A histidine carries much of the traffic at this site. It sits in a helix of the target, and its ring can stack, rest against greasy side chains or share a hydrogen bond, so several binder residues can use it at once. The target is an SDR family NAD(P)-dependent oxidoreductase from Pseudomonas, shown here as a sequence that may be one domain of the protein. The binder is a nanobody, a single antibody domain that makes contact mainly through three loops, CDR1 to CDR3. Every structure and every outcome below was computed, not measured, and experiments might tell a different story.

Target sequence: MTSTIAIITGAAQGIGAAIARRFVQEGCFVYVTDVNDVLGRATVTALGDRACYLHLDVRSEEDWQRVTTHVLEAHGRLDVVVNNAGITGFEQGAAQHDPEHA

Starting nanobody: QVQLVESGGGLVQAGGTLKLSCAASGSIFNFDVMAWYRQAPGKQRELVASILPKDFTDYADSVKGRFTISKDNAENTLYLRMNSLKPEDTAVYYCKAIDTDDYDLNLYWGQGTQVTVSS

Computed backbone of the complex, before any changes:
Amino acid sequence: MTSTIAIITGAAQGIGAAIARRFVQEGCFVYVTDVNDVLGRATVTALGDRACYLHLDVRSEEDWQRVTTHVLEAHGRLDVVVNNAGITGFEQGAAQHDPEHA
Amino acid sequence: QVQLVESGGGLVQAGGTLKLSCAASGSIFNFDVMAWYRQAPGKQRELVASILPKDFTDYADSVKGRFTISKDNAENTLYLRMNSLKPEDTAVYYCKAIDTDDYDLNLYWGQGTQVTVSS
Repeated sequence: MTSTIAIITGAAQGIGAAIARRFVQEGCFVYVTDVNDVLGRATVTALGDRACYLHLDVRSEEDWQRVTTHVLEAHGRLDVVVNNAGITGFEQGAAQHDPEHA
Repeated sequence: QVQLVESGGGLVQAGGTLKLSCAASGSIFNFDVMAWYRQAPGKQRELVASILPKDFTDYADSVKGRFTISKDNAENTLYLRMNSLKPEDTAVYYCKAIDTDDYDLNLYWGQGTQVTVSS
């Protein structure tokens, strides 16, 4: 059975970490991504063996390229992106990060 | 400098078993991902199996239930056990390692080992 592979932005804490936990509970493999590396690694430790941390500033095209390349090279696919940290742009299934609406 | 060296390929009859090895010059547990890829003649290189930290594994649909990826810390070696081999599994098999930090992505490839499955 193939696990769903997901990237969740802004996932080191708060709503993003809660989304990551729910995805893990549903059987997904989750990439917790954030700029707060200490909290992000702690969140992944709490989530167990179906989560991995990668640094990602959602405003950085270079960070997106690095993260998506890692995931695609590791799994051959990327099924879901939840852009919880988002500034203006693409999202799937989550509110974009917006300081005025966070 | 990272070097990956595959071994264990060869000629085998359909239904047979092979075990591939990939020896690394550095600790394989320093990599974020270890994986096997294969390339059949005239086809693009494709992911066969991967193993991540904490031993999460992922497999191409075409090999699930037949192939098993594993690693051995003491021997610093990545393995691919291939059971119930089919002629369609004929390919050069490559070991791959991925090392990702906050700012850099590094991909390392072995030179490959030939697996040929005859009917």

Residues are numbered sequentially along each chain. The histidine is the target's H75. In the starting model, the binder's L47, L52 and F56 rested against it, and D58 hydrogen-bonded to it while forming a salt bridge with the target's R77. F56 and L52 also covered the target's F29. Nearby, the binder's S50 hydrogen-bonded to the backbone of A74, and K54 reached the backbone of G48. CDR3 lay across a more charged patch: K96 paired with the target's E73, L105 covered T69 and H70, and D102 stood close to D37, another acid. This starting design was the first reference.

Trial 1 combined I98M/Y103M/L107W, all in CDR3. In the reference, I98 and L107 both lay against the target's E73, while Y103 only grazed R66. The triple edit was predicted to impair binding severely, and the model no longer settled on a clear placement for the binder. One possible reason is that tryptophan was too bulky for the space leucine had filled, but the three edits cannot be separated.

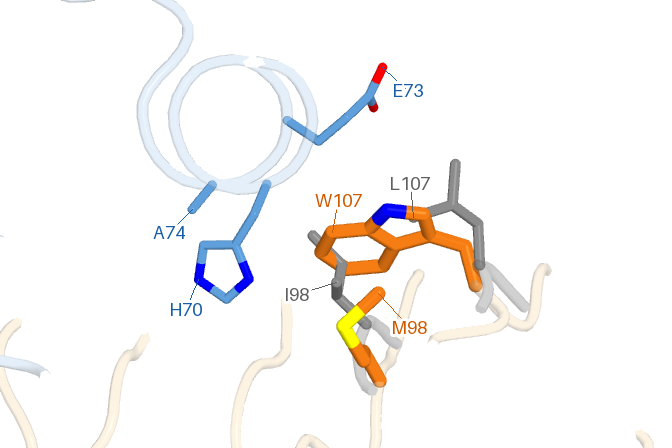
I98M and L107W, laid onto the earlier design's pose, with the target's H70, E73 and A74 (old side chains gray, new ones orange, target residues blue). The close-ups each come from a single predicted structure, whose polar contacts are dashed; the text counts only contacts that most of the models share.

Trial 2 returned to the same reference and made S50G/L52P/D101E. S50 held the backbone of A74, L52 covered F29 and H75, and the backbone of D101 hydrogen-bonded to the target's R66. In silico the variant fell far behind the reference, again without a trustworthy placement. Glycine has no side chain with which to replace serine's hydrogen bond, which may have contributed.

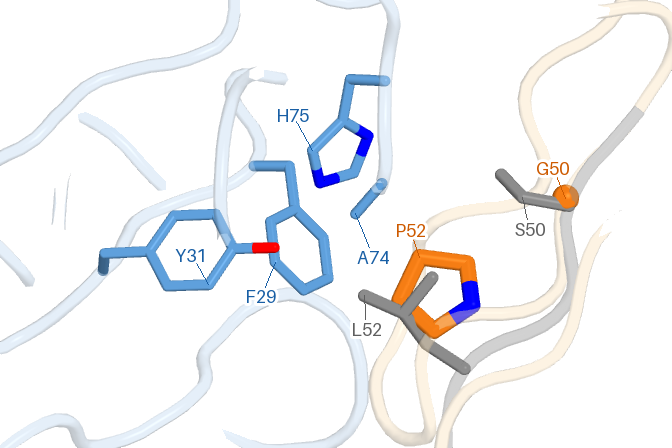
S50G and L52P, laid onto the earlier design's pose, beside the target's F29, Y31, A74 and H75.

Trial 3 made N30D/L52T/D102R, still on the starting design. N30 had no steady contact with the target. L52 covered F29 and H75. D102 touched H55 and hydrogen-bonded through its backbone to R66, with its acid close to the target's D37. This combination was predicted to improve binding, and it became the new reference. R102 kept the contacts with H55 and R66 and added a salt bridge with D37; T52 still touched F29 but let go of H75; D30 remained free of the target. The likeliest contributor is the switch from like to opposite charge beside D37, although no trial tested it alone.

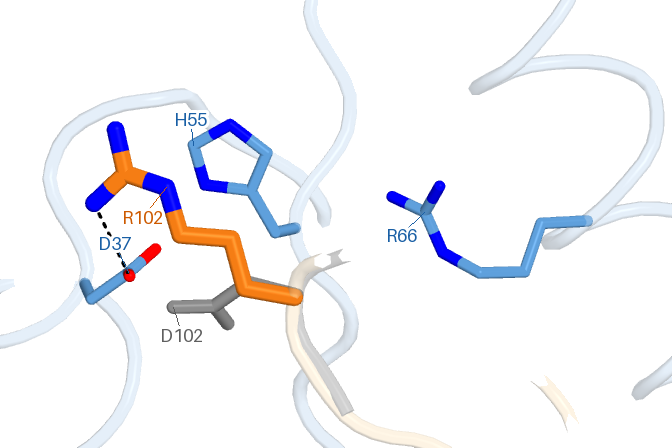
D102R beside the target's D37, H55 and R66.

Trial 4 applied D32L/F56L/L105F to the new reference. There D32 in CDR1 lay against the target's H70, F56 touched S3, F29, R50 and H75, and L105 covered T69 and H70. The variant markedly underperformed in silico, and its pose could not be relied on. Leucine is greasy like phenylalanine but lacks the flat aromatic ring, a loss that may have mattered at position 56.

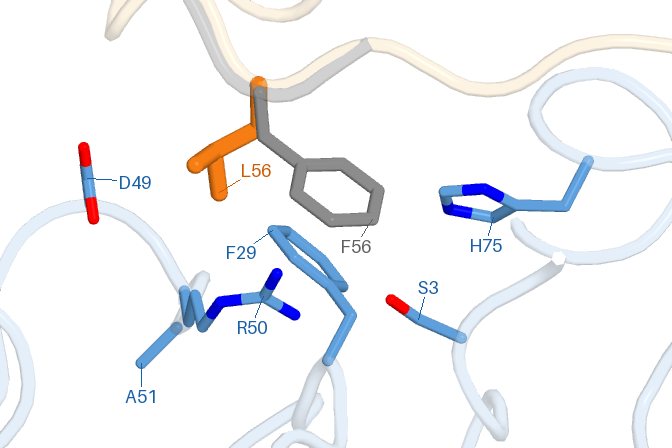
F56L, laid onto the earlier design's pose, with the target's S3, F29, D49, R50, A51 and H75.

Trial 5 paired the same F56L with D58R/R102G. D58 was the residue bonded to H75 and R77, and R102 was the partner of D37. Binding was predicted to be impaired by a wide margin, with no dependable arrangement of the two proteins. D58R would bring a positive charge towards the target's own arginine, R77, where an acid had been, so repulsion is a plausible part of the loss.

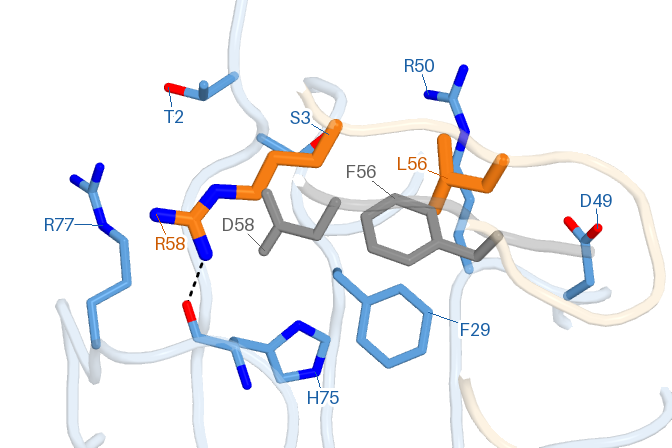
F56L and D58R near the target's T2, S3, F29, D49, R50, H75 and R77.

Trial 6 tried D32M/F56Y/D58W, touching three positions already described: D32 against H70, F56 over the F29 and H75 region, and D58 bonded to H75 and R77. The result was again a steep predicted loss and an unsettled pose. Tryptophan carries no charge, so it could not replace the salt bridge with R77; how much the other two edits added is unknown.

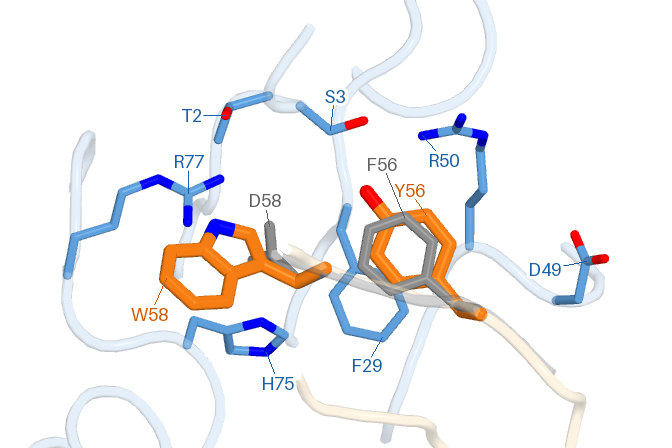
F56Y and D58W, laid onto the earlier design's pose, around the target's T2, S3, F29, D49, R50, H75 and R77.

Trial 7 made F56M/Y103I/L105K. F56 and L105 had the contacts already given, and Y103 made only slight contact with R66. The variant trailed the reference badly in silico, and the model gave no firm placement. L105K put a charged side chain where a greasy one had covered T69 and H70, which may have been costly.

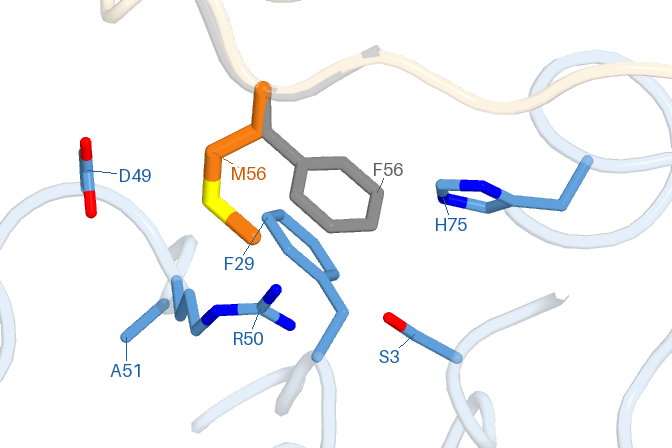
F56M, laid onto the earlier design's pose, with the target's S3, F29, D49, R50, A51 and H75.

Trial 8 made F56Q/K96R/R102L. K96 touched E73 and formed a salt bridge with it, R102 paired with D37, and F56 held its aromatic contacts. Binding was predicted to be far weaker, and the pose was uncertain. Arginine keeps the positive charge of K96, whereas leucine cannot keep that of R102, so the lost pairing with D37 is one reasonable suspect.

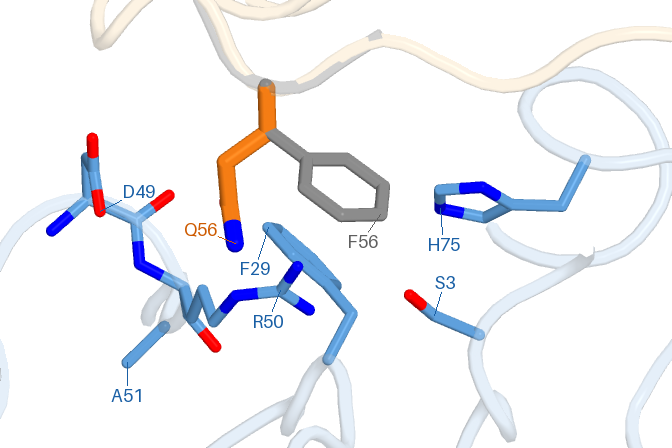
F56Q, laid onto the earlier design's pose, with the target's S3, F29, D49, R50, A51 and H75.

Trial 9 made F56Y/R102Q/L107I. F56 touched S3, F29, R50 and H75; R102 bridged to D37; L107 lay against E73. The variant was predicted to impair binding greatly, yet this time its contacts could be read. Y56 hydrogen-bonded to S3 and still covered F29 and R50, but lost H75. Q102 kept H55 and the backbone bond to R66 without the salt bridge, I107 stayed against E73, and K96 gained a hydrogen bond to the backbone of E73. Losing a charge pair may have hurt, but so much contact survived that the size of the drop is not really explained.

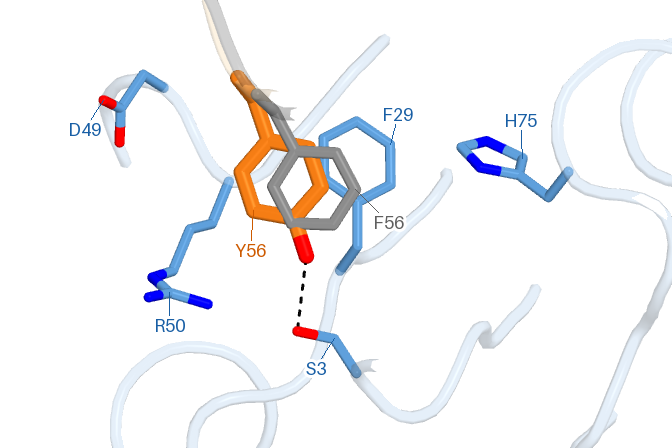
F56Y with the target's S3, F29, D49, R50 and H75.

Trial 10 made D58Y/I98L/R102L. D58 was bonded to H75 and R77, I98 lay against E73 and A74, and R102 bridged to D37. The variant underperformed plainly in silico, though less drastically than its predecessor. Y58 rested on H75 and G76, L98 on H70 and E73, and L102 on D37 and H55, with its backbone still bonded to R66. Elsewhere, L47 lost H75 and K54 lost the backbone of G48. Two salt bridges had been exchanged for uncharged contacts, which probably accounts for part of the decline.

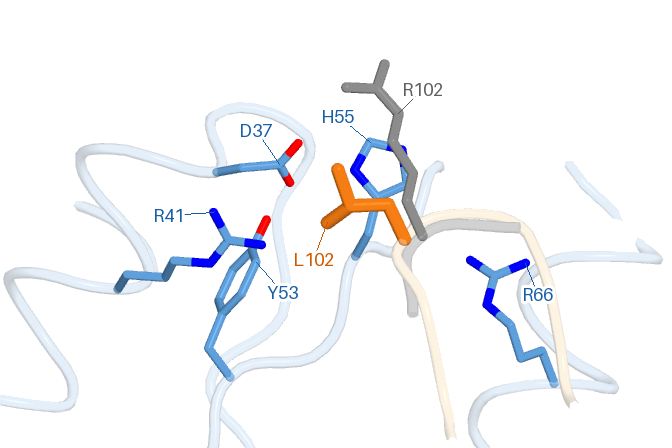
R102L with the target's D37, R41, Y53, H55 and R66.

Trial 11 made D32N/D55G/D104S. D32 touched H70, D55 had no steady contact, and D104 made only marginal contact with R66. The variant was predicted to improve binding and became the new reference. N32 no longer held H70, G55 stayed clear of the target, and S104 remained marginal, while I98 now reached H70. The backbone contacts and salt bridges of CDR3 survived, but D61 lost a hydrogen bond to T2. These contacts do not explain the gain. All three edits removed a negative charge, which may ease the approach to a site containing the acids D37, D49 and E73.

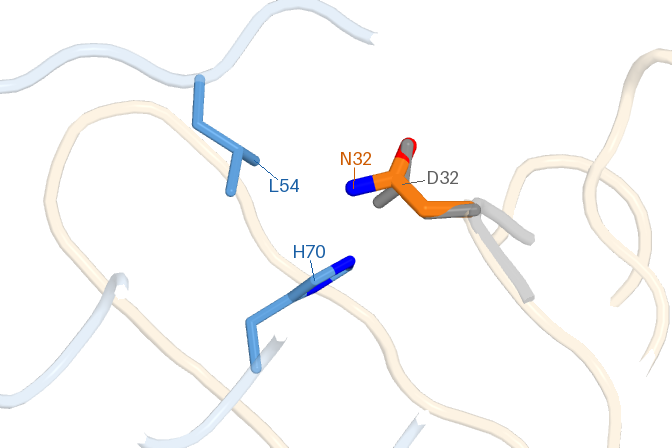
D32N beside the target's L54 and H70.

Trial 12 made T52L/D101N/R102N on this newer reference. T52 touched F29, D101 bonded to R66 through its backbone, and R102 bridged to D37. The prediction was essentially level with the reference, which therefore stayed in place. L52 regained H75 alongside F29, N101 kept its backbone bond, and N102 replaced the salt bridge with a hydrogen bond to D37, while I98 lost H70. The polar asparagine may have partly made up for the missing charge.

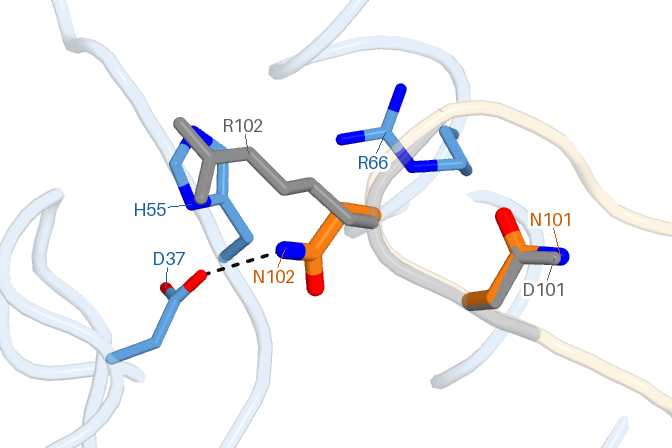
D101N and R102N with the target's D37, H55 and R66.

Trial 13 made D58R/Y103F/L107G. D58 still bonded to H75 and R77, Y103 barely met R66, and L107 lay against E73. The predicted loss was severe, with no credible pose. As before, D58R would set like charges near each other at R77, but L107G also stripped away a side chain in contact, so the blame cannot be assigned.

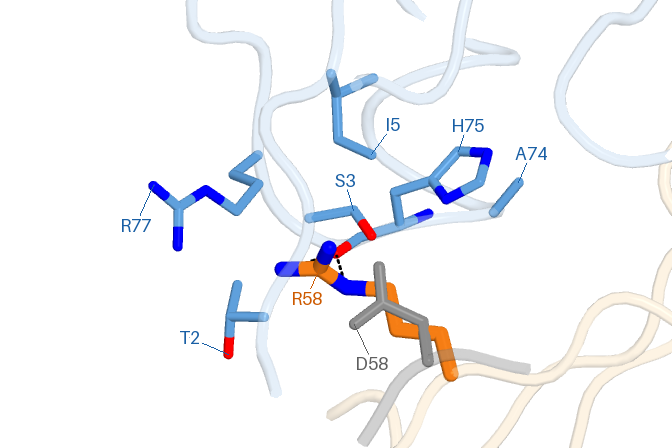
D58R near the target's T2, S3, I5, A74, H75 and R77.

Trial 14 made S50I/D101Y/L105Q. S50 held the backbone of A74, D101 bonded to R66 through its backbone, and L105 now covered R66, T69 and H70. The variant dropped far below the reference in silico, and its placement was unreliable. Isoleucine's side chain cannot form the hydrogen bond that serine made, a likely but unproven cost.

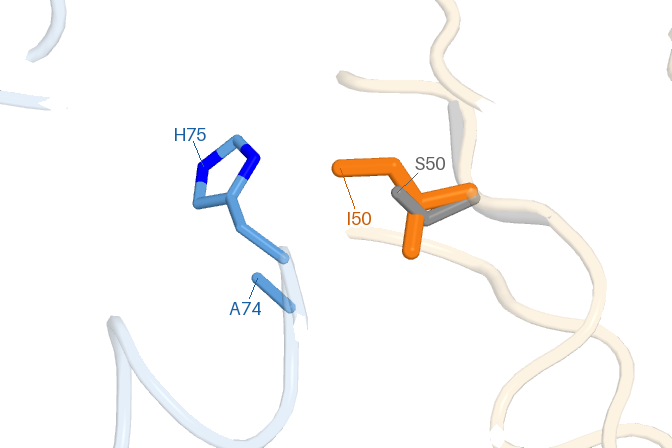
S50I, laid onto the earlier design's pose, beside the target's A74 and H75.

Trial 15 made S50G/I98L/L105F. S50 and L105 had the contacts just described, and I98 lay against H70, E73 and A74. Binding was predicted to suffer heavily, and no stable arrangement emerged. Glycine, like isoleucine, cannot supply serine's hydrogen bond, though the larger ring at 105 may also have been a poor fit.

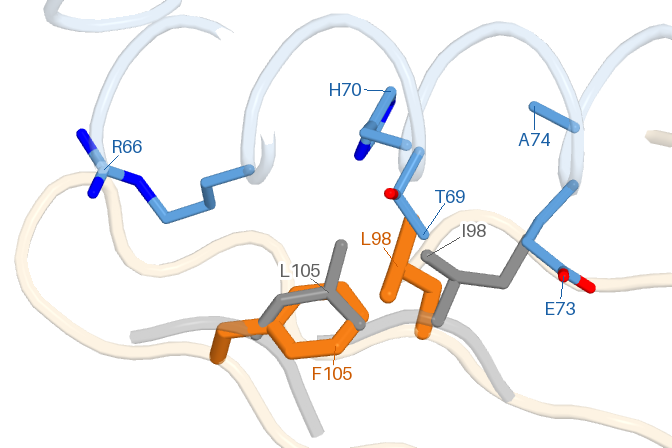
I98L and L105F, laid onto the earlier design's pose, with the target's R66, T69, H70, E73 and A74.

Trial 16 made F56H/D101P/Y103L. F56 covered S3, F29, R50 and H75, D101 used its backbone to hold R66, and Y103 touched R66 only lightly. The outcome was another large predicted loss without a reliable pose. Proline restricts the backbone, and may have disturbed the stretch that bonds to R66.

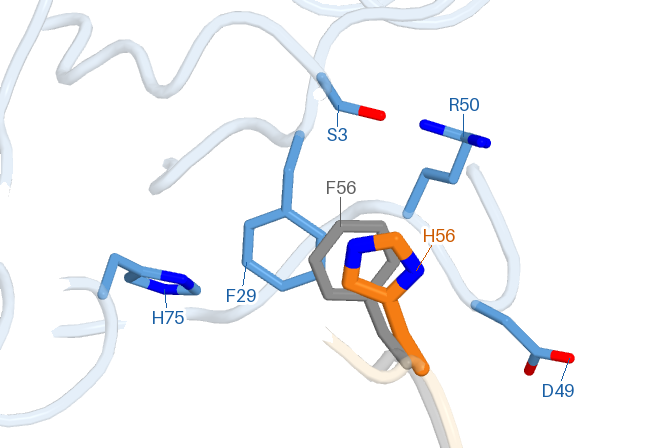
F56H, laid onto the earlier design's pose, with the target's S3, F29, D49, R50 and H75.

The best design overall was therefore the one from trial 11, which carries N30D/D32N/L52T/D55G/D102R/D104S and is predicted to bind far better than the start.

Final design: QVQLVESGGGLVQAGGTLKLSCAASGSIFDFNVMAWYRQAPGKQRELVASITPKGFTDYADSVKGRFTISKDNAENTLYLRMNSLKPEDTAVYYCKAIDTDRYSLNLYWGQGTQVTVSS

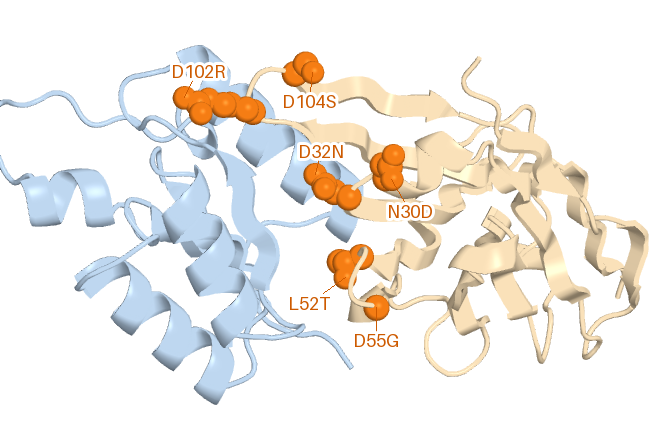
The whole final complex, target pale blue and binder pale orange, with the side chains that differ from the start as orange spheres.

Taken together, the predictions favor a binder that matches this target's charges and keeps an aromatic ring near H75. At position 56 they favor phenylalanine, over F29 and H75: leucine, methionine, glutamine, tyrosine and histidine all appeared only in variants that fell far behind, though always with other edits. At 58 they favor an acid for H75 and R77; arginine, tryptophan and tyrosine all came with losses. At 50, a small side chain able to hydrogen-bond to the backbone of A74 looks best, since glycine and isoleucine featured only in failures.

Position 102, facing D37, seems to want a positive charge, or perhaps a polar asparagine, which held level in company. Glycine, leucine and glutamine there came with losses, and an acid is best avoided. K96 answers E73 and is worth keeping, although its one replacement, arginine, was never tested alone. Leucine at 105 and 107 and isoleucine at 98 are the safer choices, because none of their replacements appeared in a variant that matched the reference. Position 52 is more forgiving, accepting threonine or leucine, while proline appeared only in a failure.

Finally, surplus acids at 32, 55 and 104 look expendable as a group, though which removal mattered remains open. The general caution is to avoid placing like charges together, at D37 or at R77, and to avoid giving up a side chain that already has a partner.